User: How does a nanobody grip a site that mixes greasy strand side chains with acidic groups and loops rich in proline and threonine? The target is a DUF7734 domain-containing protein from Cyanobacteriota.

Target sequence: MSSEPPADLLRQLEELSRQRPDRVLRLCGRIDAEPLELLIFRGFSCSTTHPTAFDPDQSVLPAGASLESAALLRGPLNPADEESLTGPLAPAAFLEPGAWQ

Starting nanobody: QVQLVESGGGLVQAGDSLRLSCAASGRTFSSLTLGWFRQAPGKERERVASIAPKNGRTDYADSVKGRFTISRDNAKRTLYLQMNTLKPEDTAVYYCAAKDLNMETYWGQGTQVTVSS

The predicted pose of the binder on its target:
Amino acid sequence: MSSEPPADLLRQLEELSRQRPDRVLRLCGRIDAEPLELLIFRGFSCSTTHPTAFDPDQSVLPAGASLESAALLRGPLNPADEESLTGPLAPAAFLEPGAWQ
Amino acid sequence: QVQLVESGGGLVQAGDSLRLSCAASGRTFSSLTLGWFRQAPGKERERVASIAPKNGRTDYADSVKGRFTISRDNAKRTLYLQMNTLKPEDTAVYYCAAKDLNMETYWGQGTQVTVSS
Repeated sequence: MSSEPPADLLRQLEELSRQRPDRVLRLCGRIDAEPLELLIFRGFSCSTTHPTAFDPDQSVLPAGASLESAALLRGPLNPADEESLTGPLAPAAFLEPGAWQ
Repeated sequence: QVQLVESGGGLVQAGDSLRLSCAASGRTFSSLTLGWFRQAPGKERERVASIAPKNGRTDYADSVKGRFTISRDNAKRTLYLQMNTLKPEDTAVYYCAAKDLNMETYWGQGTQVTVSS
């Protein structure tokens, strides 16, 4: 198990997300003492806590971030009625394609 | 669907302040990532400031840090940009932008800000 590199993990999860366009993966973690949340949908990711996601040339994952858990939801998300499917689990659990069922 | 309408632009002198507003329509305003972008003639559109939906965390381009303040009012469905100590290089069309939880991006029509020396 490695604390580095979270960017490689994110990239792999984005690829798996492209293969399941009806799923959203919610990642939770921290930067220092502050909570971090990312969503992955159809091969793209954005943060709901750190708003640099508008620029496609900027990293979605801030330096020093750690990812602690992931949960799978049905996509596209309906903010009024989110449907949780799997998790929360360690983010690496979702590197298995079967976890996206 | 989200519709965005900017207002508050105009012609001002260097050193002046100006406040831009962006009225949003549609459901789910509180779940949107919001931002201000600008485009000067002959230049690419650049991010000025952005604000997250969950914790209100903000991020600014280096060129505006300390001078501009982004804020949001979820009850009024309105995004703001307070621009202080304006410089001629701030002259641009300013755009309001939103990104929803499904990665769709929406843009306003833009409002002109012109800062004369």

Model: It has to cover nonpolar surface while giving any buried polar groups a partner to replace water. Every structure and outcome here comes from a prediction model and its scoring of the interface, with no experiment behind it. Numbering runs sequentially along each chain, without an antibody scheme.

User: What does M to F at position 103 do?

Model: This mutant is expected to be a stronger binder and becomes the working design. Both side chains at this CDR3 position lie against target L39, F41, F44, S45 and C46. Since the partners are unchanged, the rigid aromatic ring probably fits this largely hydrophobic patch better than flexible methionine.

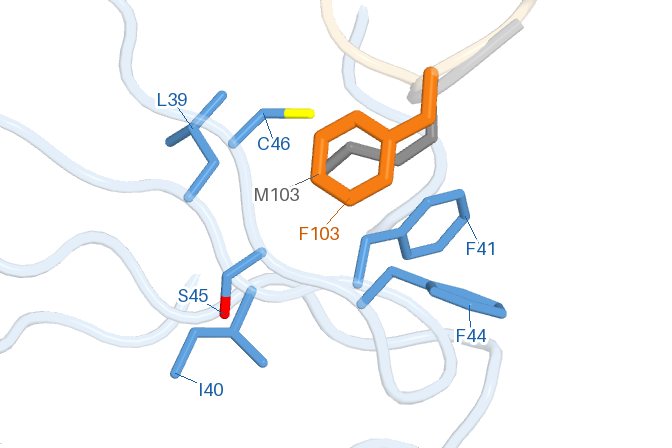
M to F at position 103, with the old side chain gray, the new one orange and target residues, including L39, F41 and F44, blue. Each close-up shows one of several predicted models, with close polar atoms joined by dashes; a bond that most other predictions lack is treated as absent in the text.

User: And T to Y at position 28 with T to I at 105?

Model: The pair is superior by the score and is kept. In CDR1, Y28 rests on target P79 and A80, where threonine only grazes P79. In CDR3, I105 turns a marginal contact with target F54 into real packing. Either could help by covering nonpolar surface.

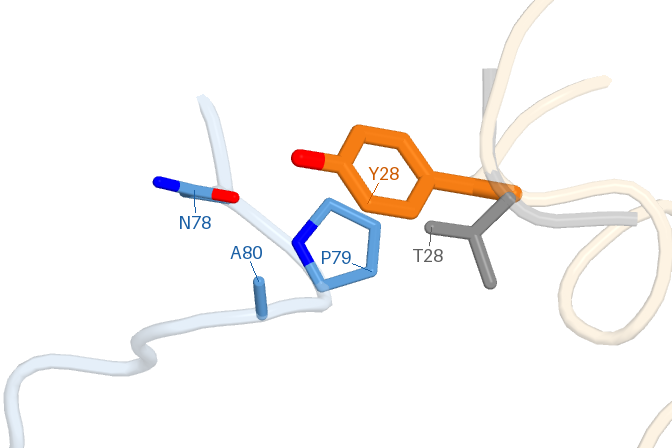
T to Y at position 28, beside target N78, P79 and A80.

User: What about T to S at position 33?

Model: The score is essentially level, so the working design stays. Without threonine's methyl group, this CDR1 residue merely brushes target F54 and S47, suggesting that its packing on F54 contributes little.

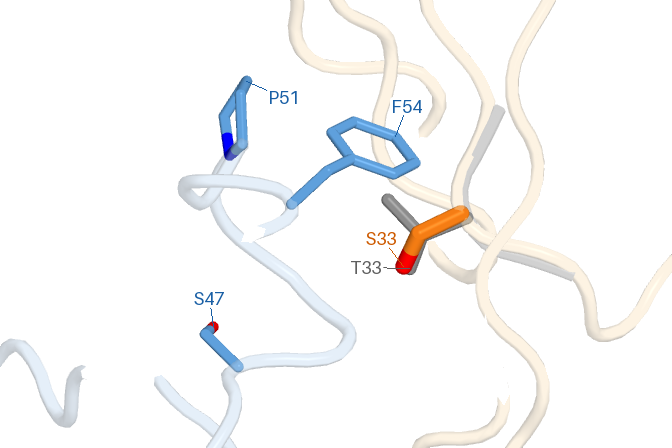
T to S at position 33, near target S47, P51 and F54.

User: P to T at position 53?

Model: A weaker binder is expected, and proline stays. This CDR2 proline leans on target T48, while threonine finds no lasting partner. Binder Y28 and S31 also leave target P79, so proline's constrained backbone may help position neighbouring loops.

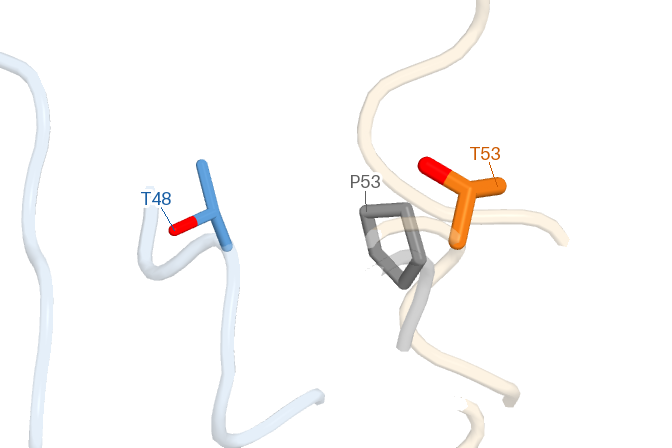
P to T at position 53, beside target T48.

User: Y to W at position 28 with L to S at 34?

Model: This mutant is inferior by the score and is dropped. W28 loses tyrosine's hold on target P79 and A80. Position 34 hardly reaches target F54 either way, though serine might loosen the nanobody's own packing. The two effects cannot be separated.

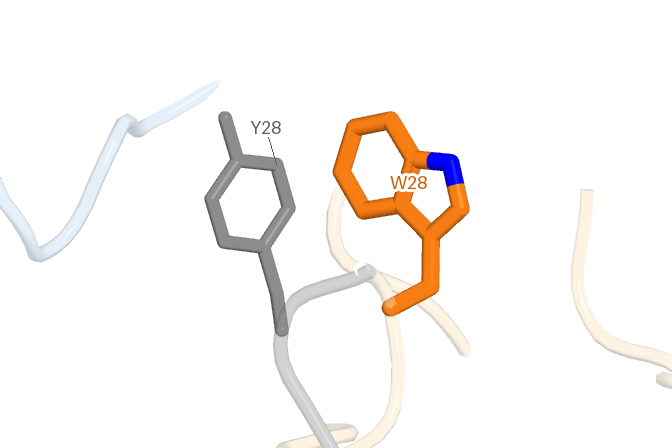
Y to W at position 28, with the old binder laid onto the new pose and no target residue close enough to draw.

User: How do P to H at position 53 and F to I at 103 fare?

Model: They are expected to give a far weaker binder, and neither is kept. H53 still touches target T48 and adds a backbone hydrogen bond, but I103 loses target L39 and F41, perhaps being too short to span the patch. Binder R57 also loses its hydrogen bond to target H50.

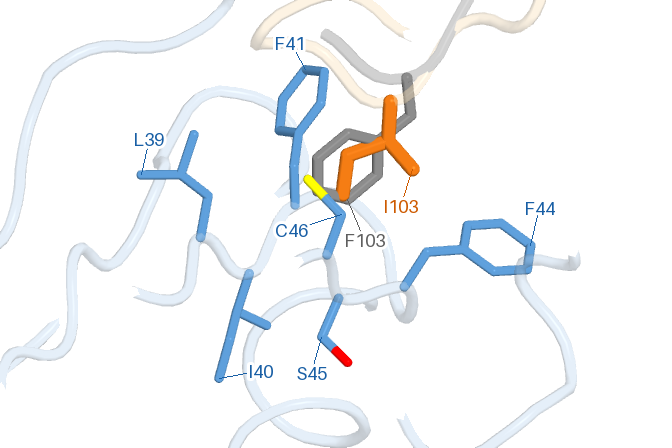
F to I at position 103, near target L39, F41, F44 and C46.

User: Y to R at position 28 with A to W at 97?

Model: By the score this is inferior, so the working design stands. R28 keeps target P79 and trades A80 for a hydrogen bond to N78. In CDR3, W97 loses alanine's contact with target F54, as binder T33 and F37 lose theirs. The bulky indole may crowd that ring out.

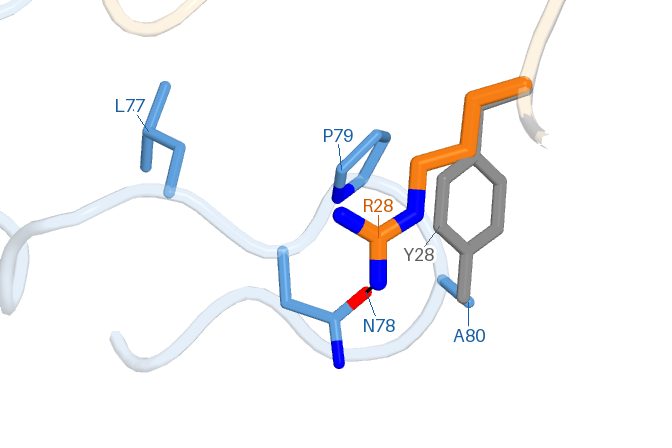
Y to R at position 28, near target N78, P79 and A80.

User: Take K to N at position 54, T to L at 58, K to L at 99 and L to A at 101.

Model: The mutant is far inferior by the score and is discarded. It cannot be placed reliably on the target, so its contacts are unknown. The mutations remove binder K54's salt bridge to target E37, replace K99 beside target C46 and F54, and shorten L101, which covers target L39, L77 and P79. Binder T58 only skims target P51.

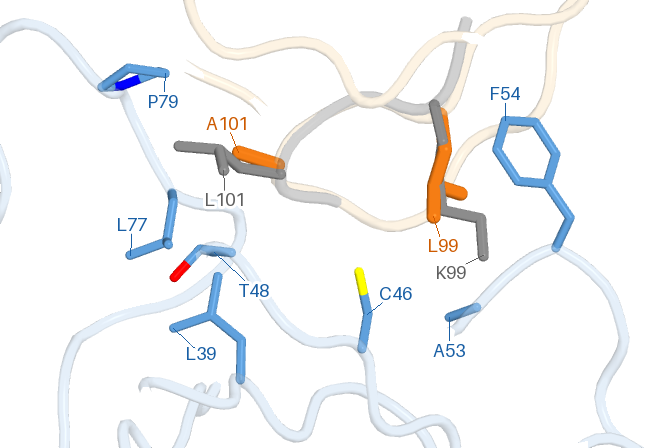
K to L at position 99 and L to A at 101, with target L39, C46, F54, L77 and P79.

User: Y to A at position 28, P to A at 53, N to S at 102 and F to I at 103?

Model: This is expected to be a much weaker binder and is set aside. No trustworthy arrangement emerges. In the working design, N102 in CDR3 touches target F41, P76 and L77 and hydrogen bonds to the L77 backbone. Shrinking it along with the other three plausibly removes too much interface.

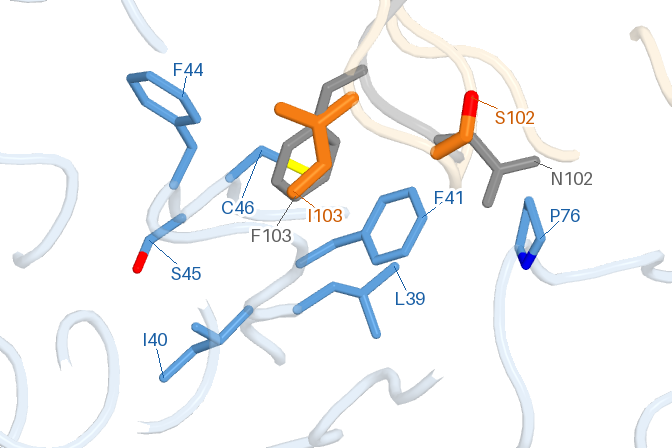
F to I at position 103 and N to S at 102, with target L39, F41, F44 and P76.

User: Y to N at position 28, S to T at 31, S to M at 50 and A to L at 52?

Model: The combination is superior by the score and becomes the working design. In CDR2, M50 settles on target P51, which serine scarcely reaches, and L52 adds target T48 and H50 to alanine's T49 and P51. CDR1 gives ground: N28 loses target A80, and T31 eases off target P79. Fuller nonpolar coverage by CDR2 is a plausible cause, though untested alone.

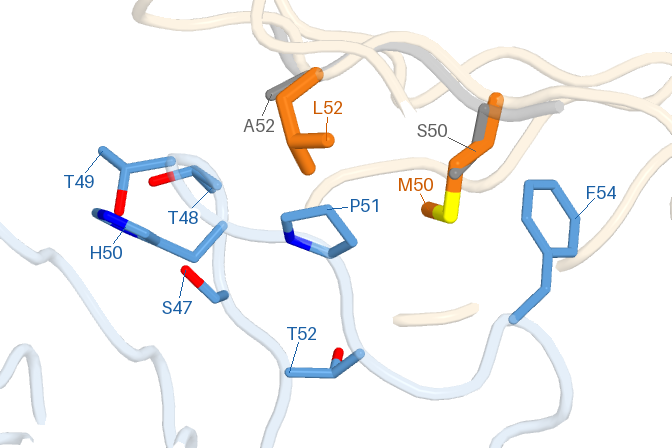
A to L at position 52 and S to M at 50, along target T48, T49, H50 and P51.

User: N to T at position 28 with K to P at 99?

Model: A far weaker binder is predicted, with no dependable placement, and both mutations are dropped. K99 in CDR3 lies on target C46 and F54 and hydrogen bonds to the F54 backbone. Proline cannot donate that bond and may distort the loop, although changing N28 beside target P79 could contribute.

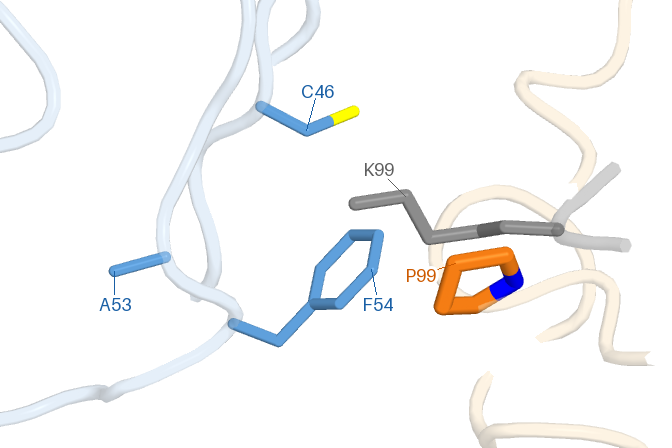
K to P at position 99, with target C46, A53 and F54.

User: T to S at position 33, K to Q at 54, L to A at 101 and I to P at 105?

Model: This mutant is far inferior by the score and is not kept. Its geometry is too uncertain to read. Glutamine lacks the charge that pairs with target E37, alanine offers less surface to target L39, L77 and P79, and proline may bend CDR3 where I105 meets target F54 and D55.

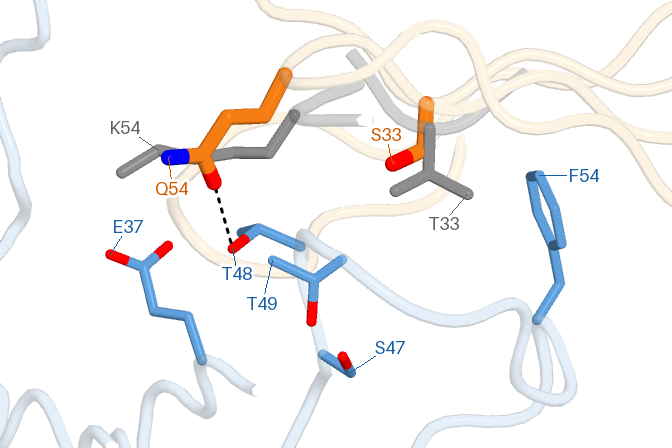
K to Q at position 54 and T to S at 33, with target E37, T48 and F54.

User: What of L to I at position 52 with F to L at 103?

Model: The expectation is a much weaker binder, so the working design holds. I52 loses target T48, as do binder P53's packing and K54's backbone hydrogen bond. L103 loses target L39 and F41, just as isoleucine does there. Both mutations preserve hydrophobicity, so shape appears to matter.

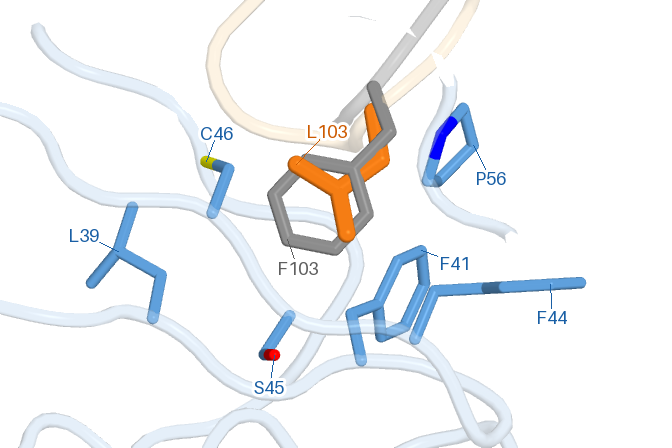
F to L at position 103, near target L39, F41, F44 and C46.

User: T to S at position 33, L to A at 52, L to I at 101 and N to L at 102?

Model: The score rates this far inferior, and nothing carries forward. I101 keeps leucine's partners, but L102 retains only target P76, losing F41 and the backbone hydrogen bond to L77. A52 gives up target T48, and S33 loosens from target F54. These losses may add up.

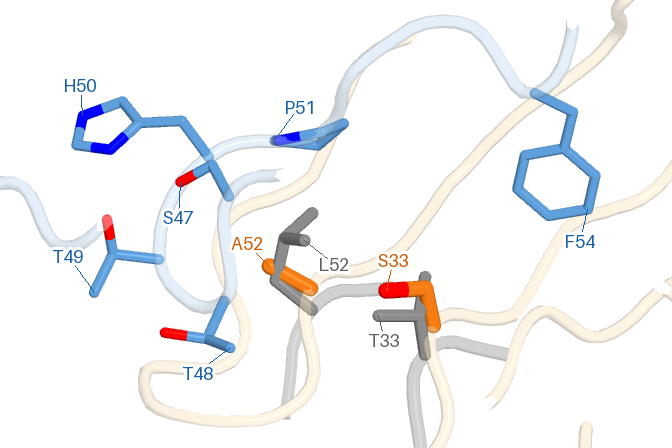
L to A at position 52 and T to S at 33, near target T48, P51 and F54.

User: F to N at position 103?

Model: It is expected to be a weaker binder, so phenylalanine stays. Asparagine reaches only C46 of the target patch, and binder K99 slips off that cysteine. A small polar amide seems a poor cover for leucine and phenylalanine side chains.

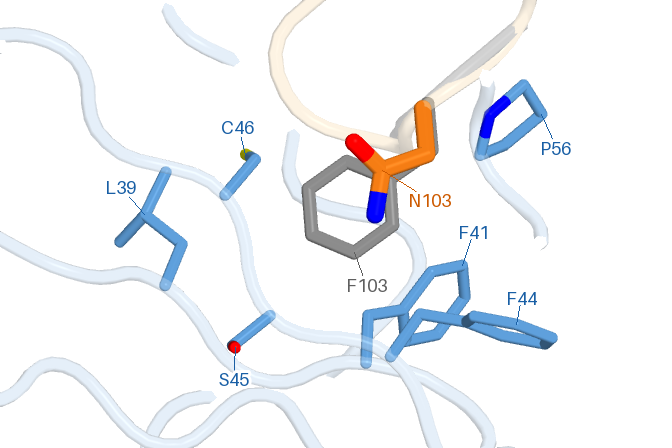
F to N at position 103, near target L39, F41, F44 and C46.

User: N to Y at position 28?

Model: The two are comparable by the score, and asparagine remains. Tyrosine keeps target P79 and regains A80, a contact that apparently adds little here.

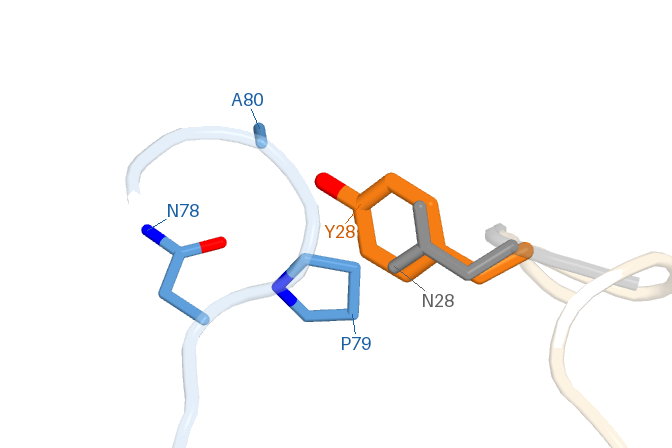
N to Y at position 28, beside target N78, P79 and A80.

User: Which design is best overall?

Model: The working design carrying N28, T31, M50, L52, F103 and I105, which is expected to be a far stronger binder than the start and has a confidently predicted interface.

Final sequence: QVQLVESGGGLVQAGDSLRLSCAASGRNFSTLTLGWFRQAPGKERERVAMILPKNGRTDYADSVKGRFTISRDNAKRTLYLQMNTLKPEDTAVYYCAAKDLNFEIYWGQGTQVTVSS

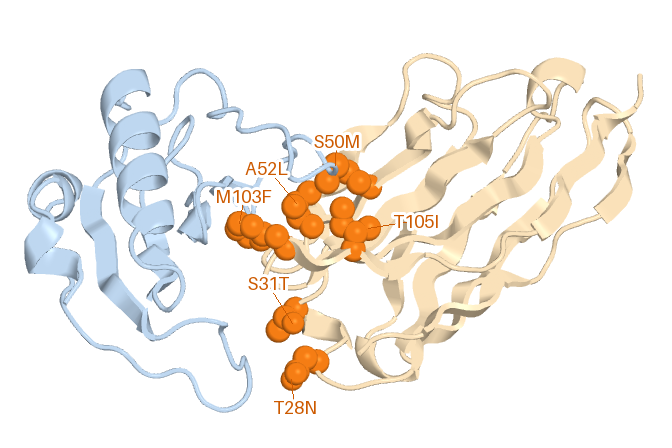
The final complex, with the target pale blue, the binder pale orange and side chains that differ from the start as orange spheres.

User: So what does this target want from a binder?

Model: The predictions most clearly favor phenylalanine at binder position 103, spanning target L39, F41 and F44, and proline at 53, against target T48. Combined mutations suggest the rest: sizeable nonpolar residues at 50 and 52 around target P51, leucine at 101, and a small A97 with I105 around target F54. They also point to keeping the polar pairings, with K54 at target E37, K99 at the target F54 backbone and N102 at the target L77 backbone.

Position 28 accepts asparagine or tyrosine, and 33 threonine or serine. The predictions disfavor branched aliphatic or small polar residues at 103, along with combinations that put bulk at 97, introduce proline into CDR3 or trim several contacting side chains at once.